# Side-chain swaps in a minibinder for kinetoplastid membrane protein 11

The target was kinetoplastid membrane protein 11.

Target sequence: MATTYEEFSAKLDRLDQEFNRKMQEQNAKFFADKPDESTLSPEMREHYEKFERMIKEHTEKFNKKMHEHSEHFKQKFAELLEQQKAAQYPSK

Starting binder sequence: MSKKKKKKKKELKKEVIAIVEEAGDDVEDLKENIDPDSPPEIKAFAISELKAMIRFILEFHGYSELISLL

The two are predicted to dock like this:
């Protein structure tokens, strides 16, 4: 499974890439289906505006945090794997 | 040595769990900010975003179990 650094790193990269692609697809569909503002009541325009600001801010923060954590974790995992290999592989 | 490696594994696992908890709090915060009176398409989109975030968190948490097996 994730037994080497390369395998583990590829899994995290794929997770991050798939998440970003999924978010981009969902955003594109939402904005493509968004009704013309001229057809919306003031209450409805307010709902869309508040939601768009909130979701954009939250998802950007989430994406940035998780990407930074993923990169940091790869480094820490590499250190652990090297120490494990050294301890587990006796010199003959 | 073996003690130093054990300590690093525990620290890394603890770090993953802390990240998962923080991310879970962020997801809950987003969920609480969704107005229940929002139009259905807004709620559906928000649910899709939440699902994607939750999936990411669960897969990330699964890596803490892999560390335990090393």
């Amino acid at each position: 499974m994730a037994t080497t650094y390369e395998e583990f790193s590829a899994k995290l990269d794929r997770l991050d890439q798939e998440f970003n692609r999924k978010m981009q697809e969902q955003n594109a569909k939402f904005f493509a289906d968004k009704p013309d503002e001229s057809t919306l009541s003031p209450e409805m325009r307010e709902h869309y505006e508040k939601f768009e600001r909130m979701i954009k801010e939250h998802t950007e923060k989430f994406n940035k945090k998780m990407h930074e954590h993923s990169e940091h974790f790869k480094q820490k995992f590499a250190e652990l794997l090297e120490q494990q290999k050294a301890a587990q592989y006796p010199s003959k | 040595m073996s003690k130093k490696k054990k300590k690093k594994k525990k620290e890394l696992k603890k770090e993953v769990i802390a990240i998962v908890e923080e991310a879970g709090d962020d997801v809950e915060d987003l969920k609480e900010n969704i107005d229940p009176d929002s139009p259905p398409e807004i709620k559906a989109f928000a649910i899709s975003e939440l699902k994607a975030m939750i999936r990411f968190i669960l897969e990330f948490h699964g890596y803490s179990e892999l560390i335990s097996l090393l």

Every structure and binding outcome described here came from computation rather than experiment.

## Ile19→Val and Leu30→Phe

The variant with Ile19→Val and Leu30→Phe seemed, in the prediction, to bind about as strongly as the parent sequence, meaning the best design so far. In the binder's first helix, Phe30 lay against target Met54, Ile55 and His58, as leucine had. Val19 kept target His69 and added Phe73, while binder Ala52 and Ile67 lost contacts. Both swaps preserved hydrophobic character, which may explain why they were tolerated. Neither was kept.

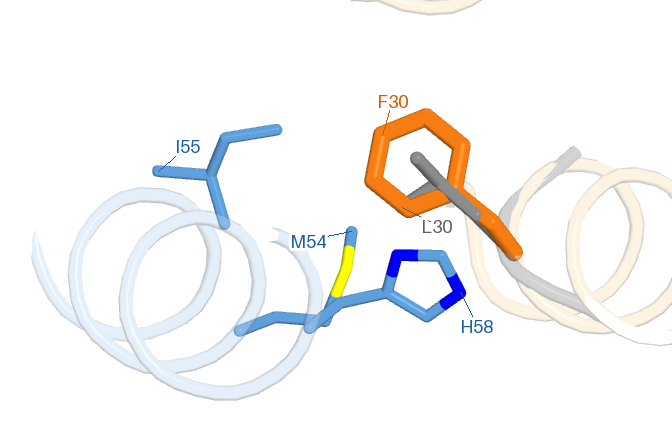
Leu30→Phe beside target Met54, Ile55 and His58, with the old side chain gray, the new one orange and target residues blue. The close-ups each come from a single predicted structure, whose polar contacts are dashed; the description keeps to bonds found in a majority of the models.

## Asp29→Tyr, Ala46→Ile and Phe56→Glu

Asp29→Tyr, Ala46→Ile and Phe56→Glu rendered the binder far less potent in predicted binding, and no reliable complex emerged. Asp29 had only grazed target His58. In the second helix, Ala46 had met target Phe51, and Phe56 had nestled among target Leu15, Phe19, Phe62 and Met66. Burying a charge in that oily cluster was probably costly, although no swap was tested alone.

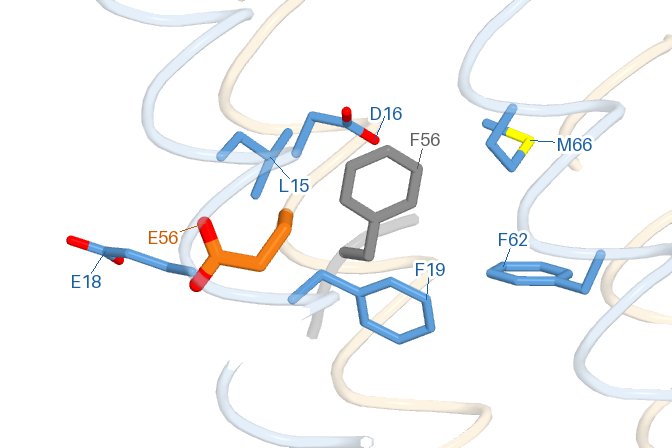
Phe56→Glu overlaid on the parent pose, near target Leu15, Phe19, Phe62 and Met66.

## Asp26→Glu and Pro39→Asp

The computed effect of Asp26→Glu and Pro39→Asp on binding, judged against the parent sequence, was a large reduction that left the binder's placement uncertain. Asp26 had formed a salt bridge with target Lys65, and Pro39, in the loop between the helices, had rested on target Met44 and His47. The longer acid may have disturbed the bridge, or the loop may have needed proline's rigid, nonpolar ring.

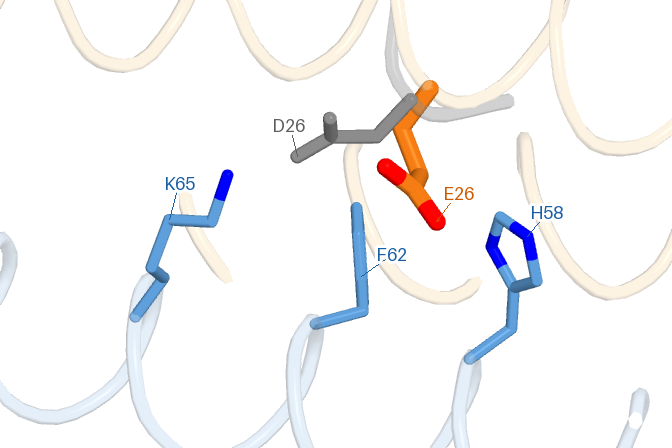
Asp26→Glu overlaid on the parent pose, near target His58, Phe62 and Lys65.

## Ile34→Asp and Phe56→Tyr

Set against the parent sequence, the variant with Ile34→Asp and Phe56→Tyr was predicted to bind far more weakly, with no dependable pose. Loop residue Ile34 had made no lasting target contact, so a charge there might have unsettled the binder itself. Tyrosine also brought a hydroxyl to the hydrophobic site of binder Phe56. The two effects could not be separated.

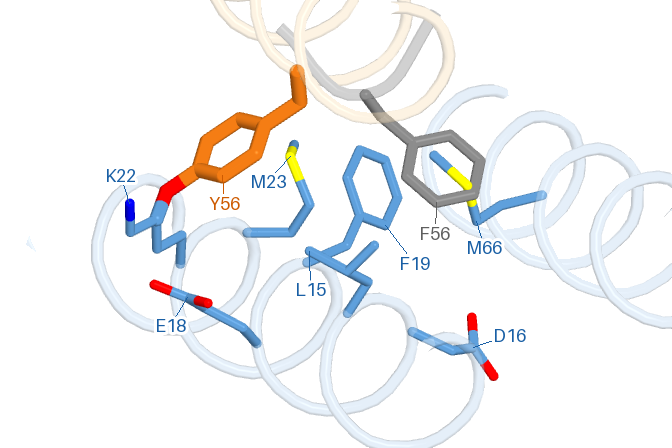
Phe56→Tyr with target residues including Leu15, Phe19, Met23 and Met66.

## Ala46→Ile and Ile57→Glu

After Ala46→Ile and Ile57→Glu, the binder showed a large loss in predicted affinity and could not be placed with confidence. These second-helix positions had touched target Phe51 and Phe62, respectively. Isoleucine may have crowded the first ring, while glutamate offered the second a charged group that prefers water.

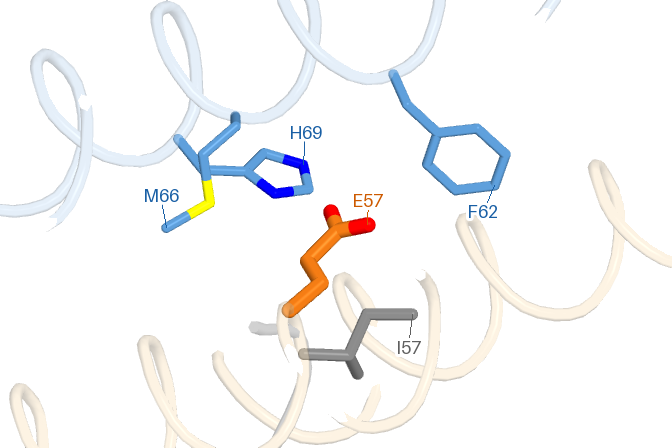
Ile57→Glu with target Phe62, Met66 and His69.

## Val16→Ile, Met53→Ala and Ile57→Met

Introduced into the parent sequence, Val16→Ile, Met53→Ala and Ile57→Met produced a large loss in modelled binding and left the complex unresolved. Val16 had contacted target Phe73, Met53 had spanned target Phe19 and Phe62, and Ile57 had shared the latter ring. All the replacements were nonpolar, suggesting that size and shape mattered at one or more of these sites.

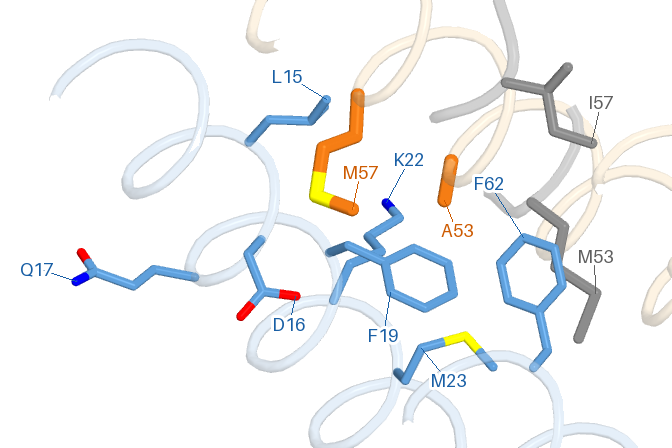
Met53→Ala and Ile57→Met overlaid on the parent pose, near target Phe19, Met23 and Phe62.

## Glu41→Asp and Phe60→Trp

The variant with Glu41→Asp and Phe60→Trp appeared, by computation, to bind far less strongly than the parent sequence, and its position was unreliable. Glu41 had hydrogen-bonded to target Tyr48, while Phe60 had fitted among target Leu12, Met66 and Phe73. Aspartate may have been too short for the bond, or tryptophan too bulky for the pocket. The starting design remained the parent sequence.

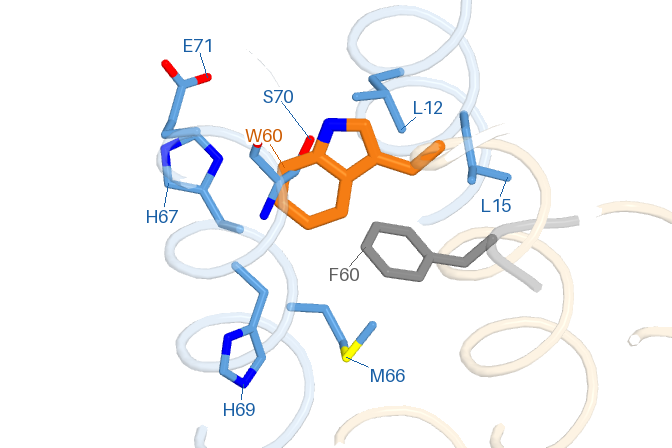
Phe60→Trp overlaid on the parent pose, near target Leu12, Met66, His69 and Ser70.

## Ser48→Thr and Glu49→Gln

Ser48→Thr and Glu49→Gln rendered the binder more potent in predicted binding. In the second helix, Gln49 kept glutamate's packing against target Met23 and Ile55 and its hydrogen bond to Gln26, and added a bond to target Asn27. Thr48 only brushed target Gln26, where serine had packed. A neutral amide, able to donate and accept hydrogen bonds, plausibly suited this partly nonpolar site, though neither swap was isolated. Both entered the parent sequence.

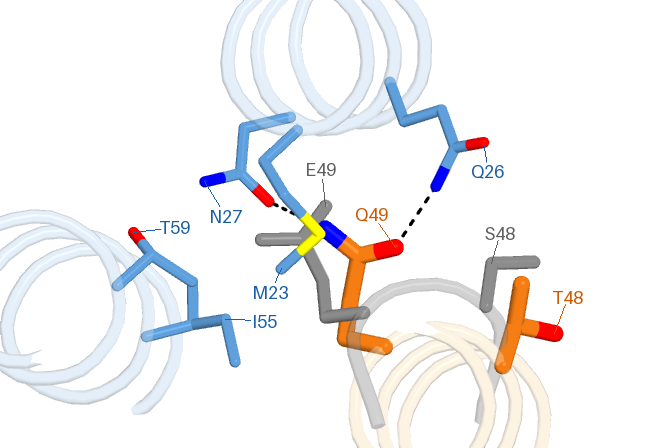
Glu49→Gln and Ser48→Thr with target Met23, Gln26, Asn27 and Ile55.

## Lys5→Arg, Ser38→Ala and Phe56→Ile

The predicted effect of Lys5→Arg, Ser38→Ala and Phe56→Ile on binding, judged against the new parent sequence, was a reduction. Position 5 still met target Gln84, and position 38 still skimmed target His47. The binder shifted, however, and Ile56 kept only Phe19 of phenylalanine's target partners, trading Leu15, Asp16, Phe62 and Met66 for Lys22, Met23 and Gln26. The smaller, branched side chain may have failed to anchor the helix.

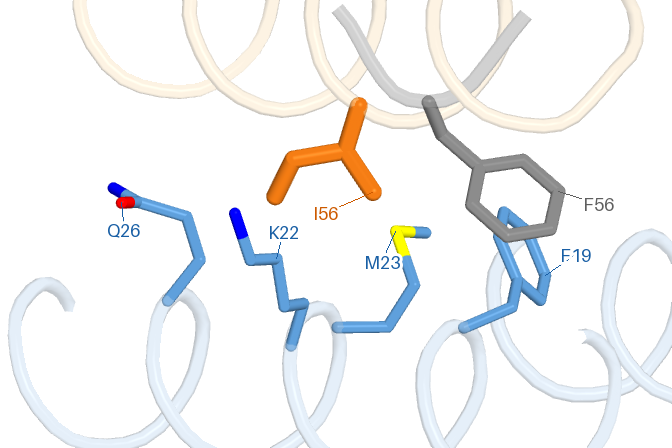
Phe56→Ile with the old binder overlaid on the new pose, near target Phe19, Lys22, Met23 and Gln26.

## Gln49→Asn and Phe56→Tyr

Compared with the parent sequence, the variant with Gln49→Asn and Phe56→Tyr was predicted to bind more weakly. Asn49 stayed against target Met23 and Ile55 but lost the hydrogen bonds to Gln26 and Asn27, presumably for lack of reach. Tyr56 retained all of phenylalanine's partners, although burying its hydroxyl could also have carried a cost.

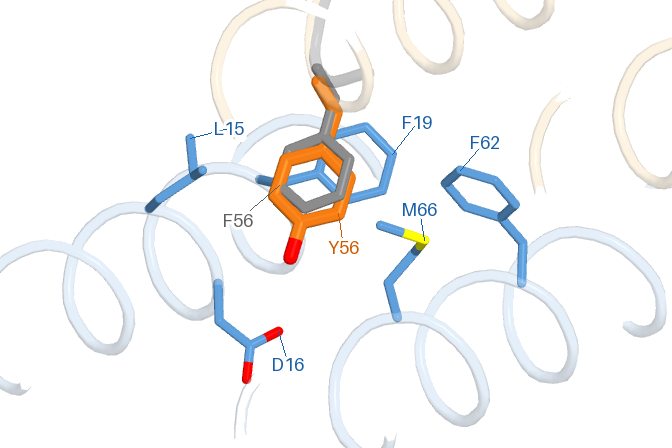
Phe56→Tyr with target Leu15, Asp16, Phe19, Phe62 and Met66.

## Ala52→Ile and Leu66→Asp

After Ala52→Ile and Leu66→Asp, the binder showed a loss in computed affinity. Ile52 pressed against target Phe19, Lys22 and Met23, a patch alanine had scarcely reached. Near the end of the second helix, Asp66 kept leucine's contact with target Phe8 and added a salt bridge to Lys11. Binder Gln49, however, lost its packing on target Met23 and its bond to Gln26. Those losses, or the removal of leucine's nonpolar surface, may have outweighed the gains.

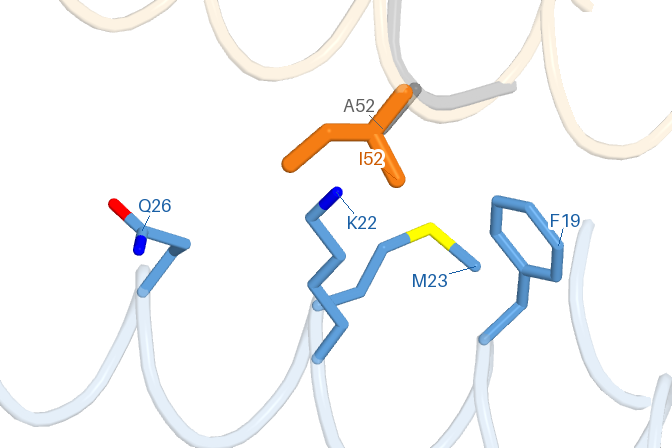
Ala52→Ile with target Phe19, Lys22, Met23 and Gln26.

## Glu15→Gly and Leu70→Glu

Introduced into the parent sequence, Glu15→Gly and Leu70→Glu produced a large loss in predicted binding, with no trustworthy arrangement of the chains. Glu15 had hydrogen-bonded to target His72, and the terminal Leu70 had covered target Phe77, Leu80 and Leu81. Glycine removed the bonding side chain and may have loosened the first helix, while glutamate was probably a poor match for the hydrophobic patch.

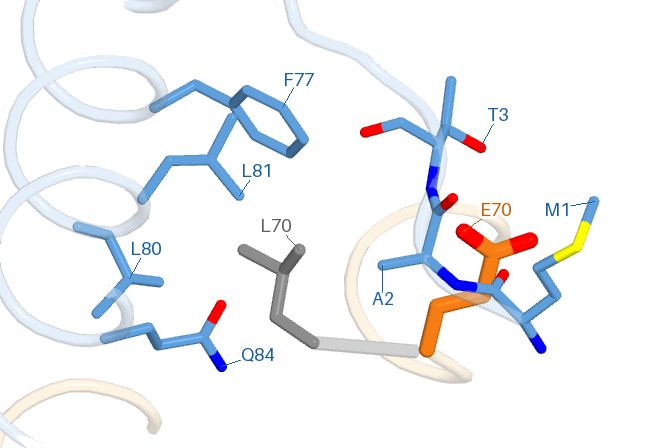
Leu70→Glu overlaid on the parent pose, near target Phe77, Leu80, Leu81 and Gln84.

## Pro39→Ala and Ile57→Val

The variant with Pro39→Ala and Ile57→Val seemed, in the model, to bind far less strongly than the parent sequence. Ala39 gave up proline's hold on target Met44 and His47, and binder Asn33 left target His58. Val57 still touched target Phe62. Lost loop packing and stiffness offered one explanation, though valine's smaller volume could have contributed.

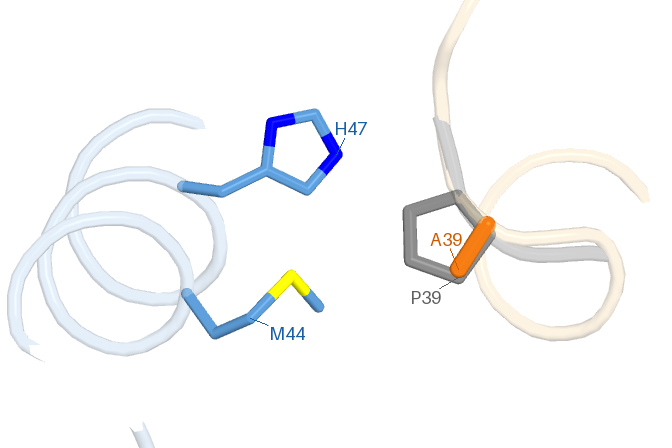
Pro39→Ala with target Met44 and His47.

## Leu30→Phe, Ala52→Val and Tyr63→Ile

Leu30→Phe, Ala52→Val and Tyr63→Ile rendered the binder far more potent in predicted binding, and all three joined the parent sequence. Binder Phe30 kept leucine's partners, target Met54, Ile55 and His58. Ile63 retained target Leu12 but exchanged tyrosine's contacts with Lys11 and Leu15 for the rings of Phe8 and Phe73.

Val52 reached target Phe19, Lys22 and Met23, as isoleucine had earlier. This time binder Gln49 kept its bond to target Gln26 and gained one to the backbone of Met23. A closer hydrophobic fit that spared the polar bonds was a likely explanation, but no single swap could take the credit.

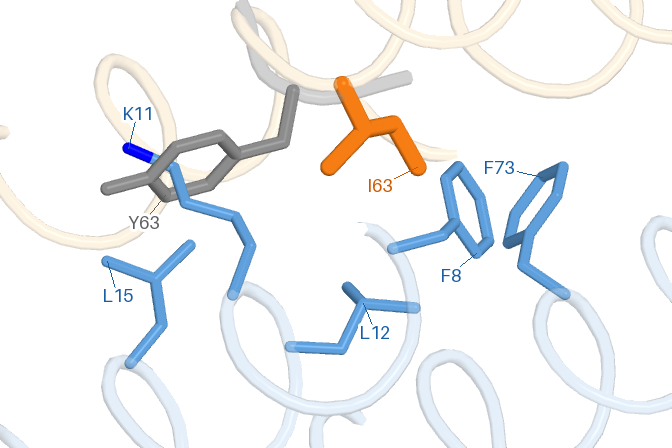
Tyr63→Ile with target Phe8, Lys11, Leu12, Leu15 and Phe73.

## Asp25→Glu and Leu66→Asp

The modelled effect of Asp25→Glu and Leu66→Asp on binding, judged against the updated parent sequence, was a reduction. Neither acid at position 25 steadily touched the target. Asp66 again formed a salt bridge with target Lys11 and stayed against Phe8, but lost leucine's backbone hydrogen bond to target Thr3. Both variants carrying Asp66 fared worse, suggesting that the ion pair was a poor trade for leucine.

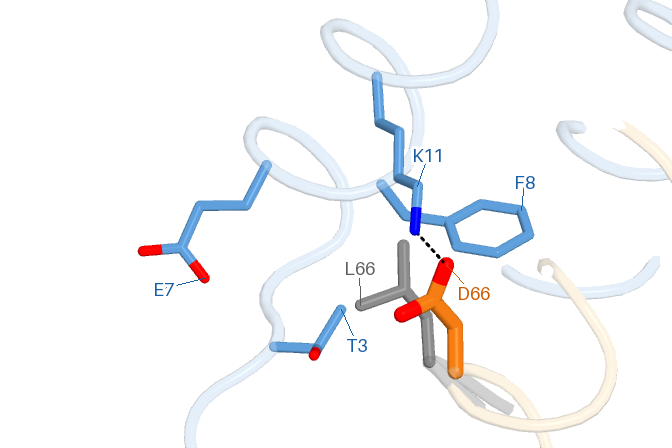
Leu66→Asp with target Thr3, Glu7, Phe8 and Lys11.

## Leu12→His and Glu59→Arg

Set against the parent sequence, the variant with Leu12→His and Glu59→Arg was expected to bind more weakly. In the first helix, His12 kept target Phe73 but lost Lys76. In the second, Arg59 still lay along target Leu15 and Phe19, but paired with target Glu18 where glutamate had paired with Lys11. The new pairing may not have made up for the old one and for leucine's packing.

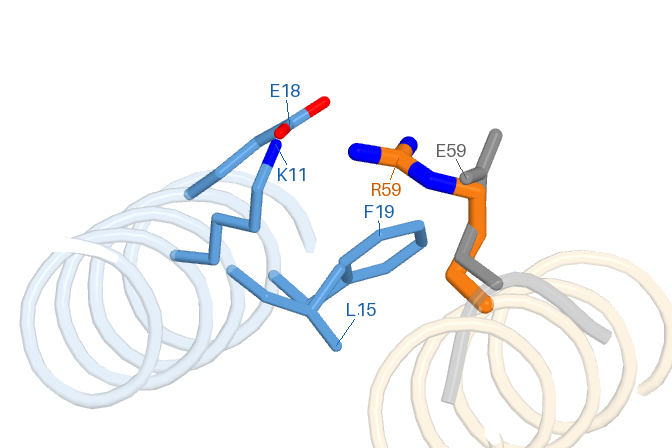
Glu59→Arg with target Lys11, Leu15, Glu18 and Phe19.

## Glu15→Gly and Asp37→Gly

After Glu15→Gly and Asp37→Gly, the binder showed a large loss in predicted affinity. Gly15 lost both the hydrogen bond to target His72 and the packing against Phe73, whereas loop position 37 remained at the fringe of target His47. Both variants with Gly15 did badly, consistent with a need for that side chain or for a firm helix, though each carried a second swap.

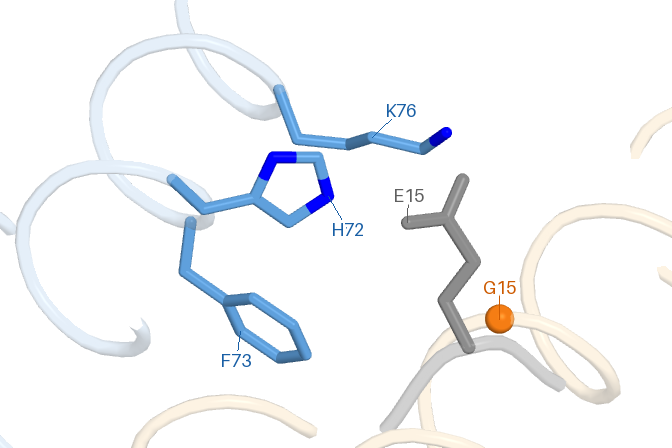
Glu15→Gly with target His72, Phe73 and Lys76.

## Ile19→Leu and Asp26→Trp

Introduced into the parent sequence, Ile19→Leu and Asp26→Trp produced a large loss in computed binding. Leu19 kept target His69 but no longer reached Phe73, and binder Ile63 also left that ring. Trp26 leaned on target Lys61 and could not replace aspartate's salt bridge to Lys65. Lost charge pairing and looser packing probably both contributed.

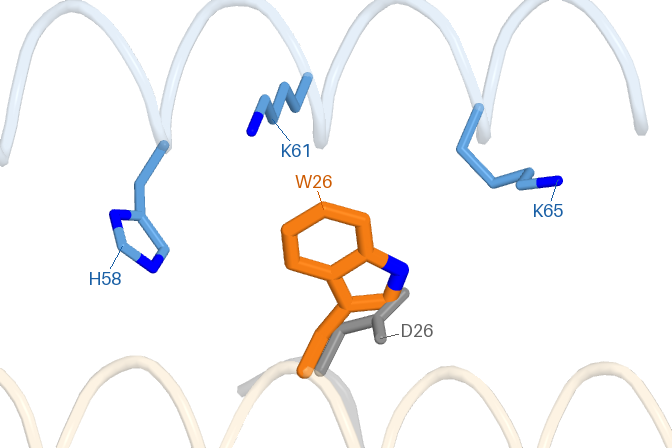
Asp26→Trp with target His58, Lys61 and Lys65.

## The final design and what the target favored

The best design carried Leu30→Phe, Ser48→Thr, Glu49→Gln, Ala52→Val and Tyr63→Ile. It was predicted to bind far better than the starting design, through a confidently modelled interface.

Final binder sequence: MSKKKKKKKKELKKEVIAIVEEAGDDVEDFKENIDPDSPPEIKAFAITQLKVMIRFILEFHGISELISLL

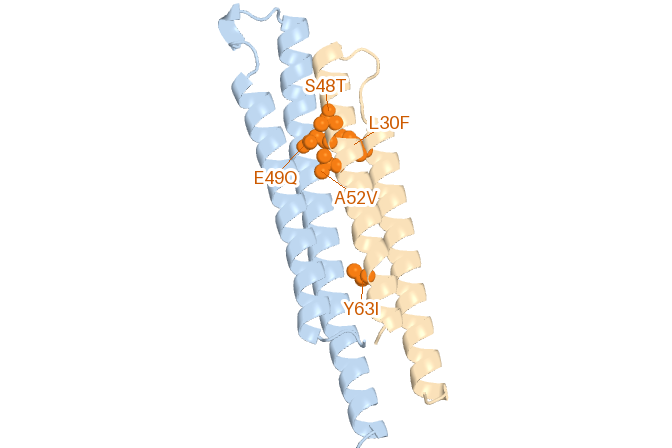
The final complex, with the target pale blue, the binder pale orange and side chains that differ from the start as orange spheres.

The predictions favored a long, closely fitted hydrophobic face. At its center, binder Val52, Met53, Phe56, Ile57, Phe60 and Ile63 covered a surface built around target Phe8, Phe19, Phe62, Met66 and Phe73. Binder Leu12, Val16 and Ile19 also closed on target Phe73. Binder Phe30, Pro39, Ile42 and Phe45 extended the face toward the target's Met44 to His58 stretch, while binder Leu66 and Leu70 held the other end.

Among polar binder residues, the predictions favored glutamine at 49 for target Gln26 and Asn27, and retained acids at 15 for target His72, at 22 and 26 for target Lys65, and at 59 for target Lys11.

Because swaps always came in groups, the cautions remained inferences. The predictions favored designs that avoided acids at hydrophobic binder positions 56, 57, 66 and 70, glycine at 15, and any replacement of Pro39, Phe56 or Phe60.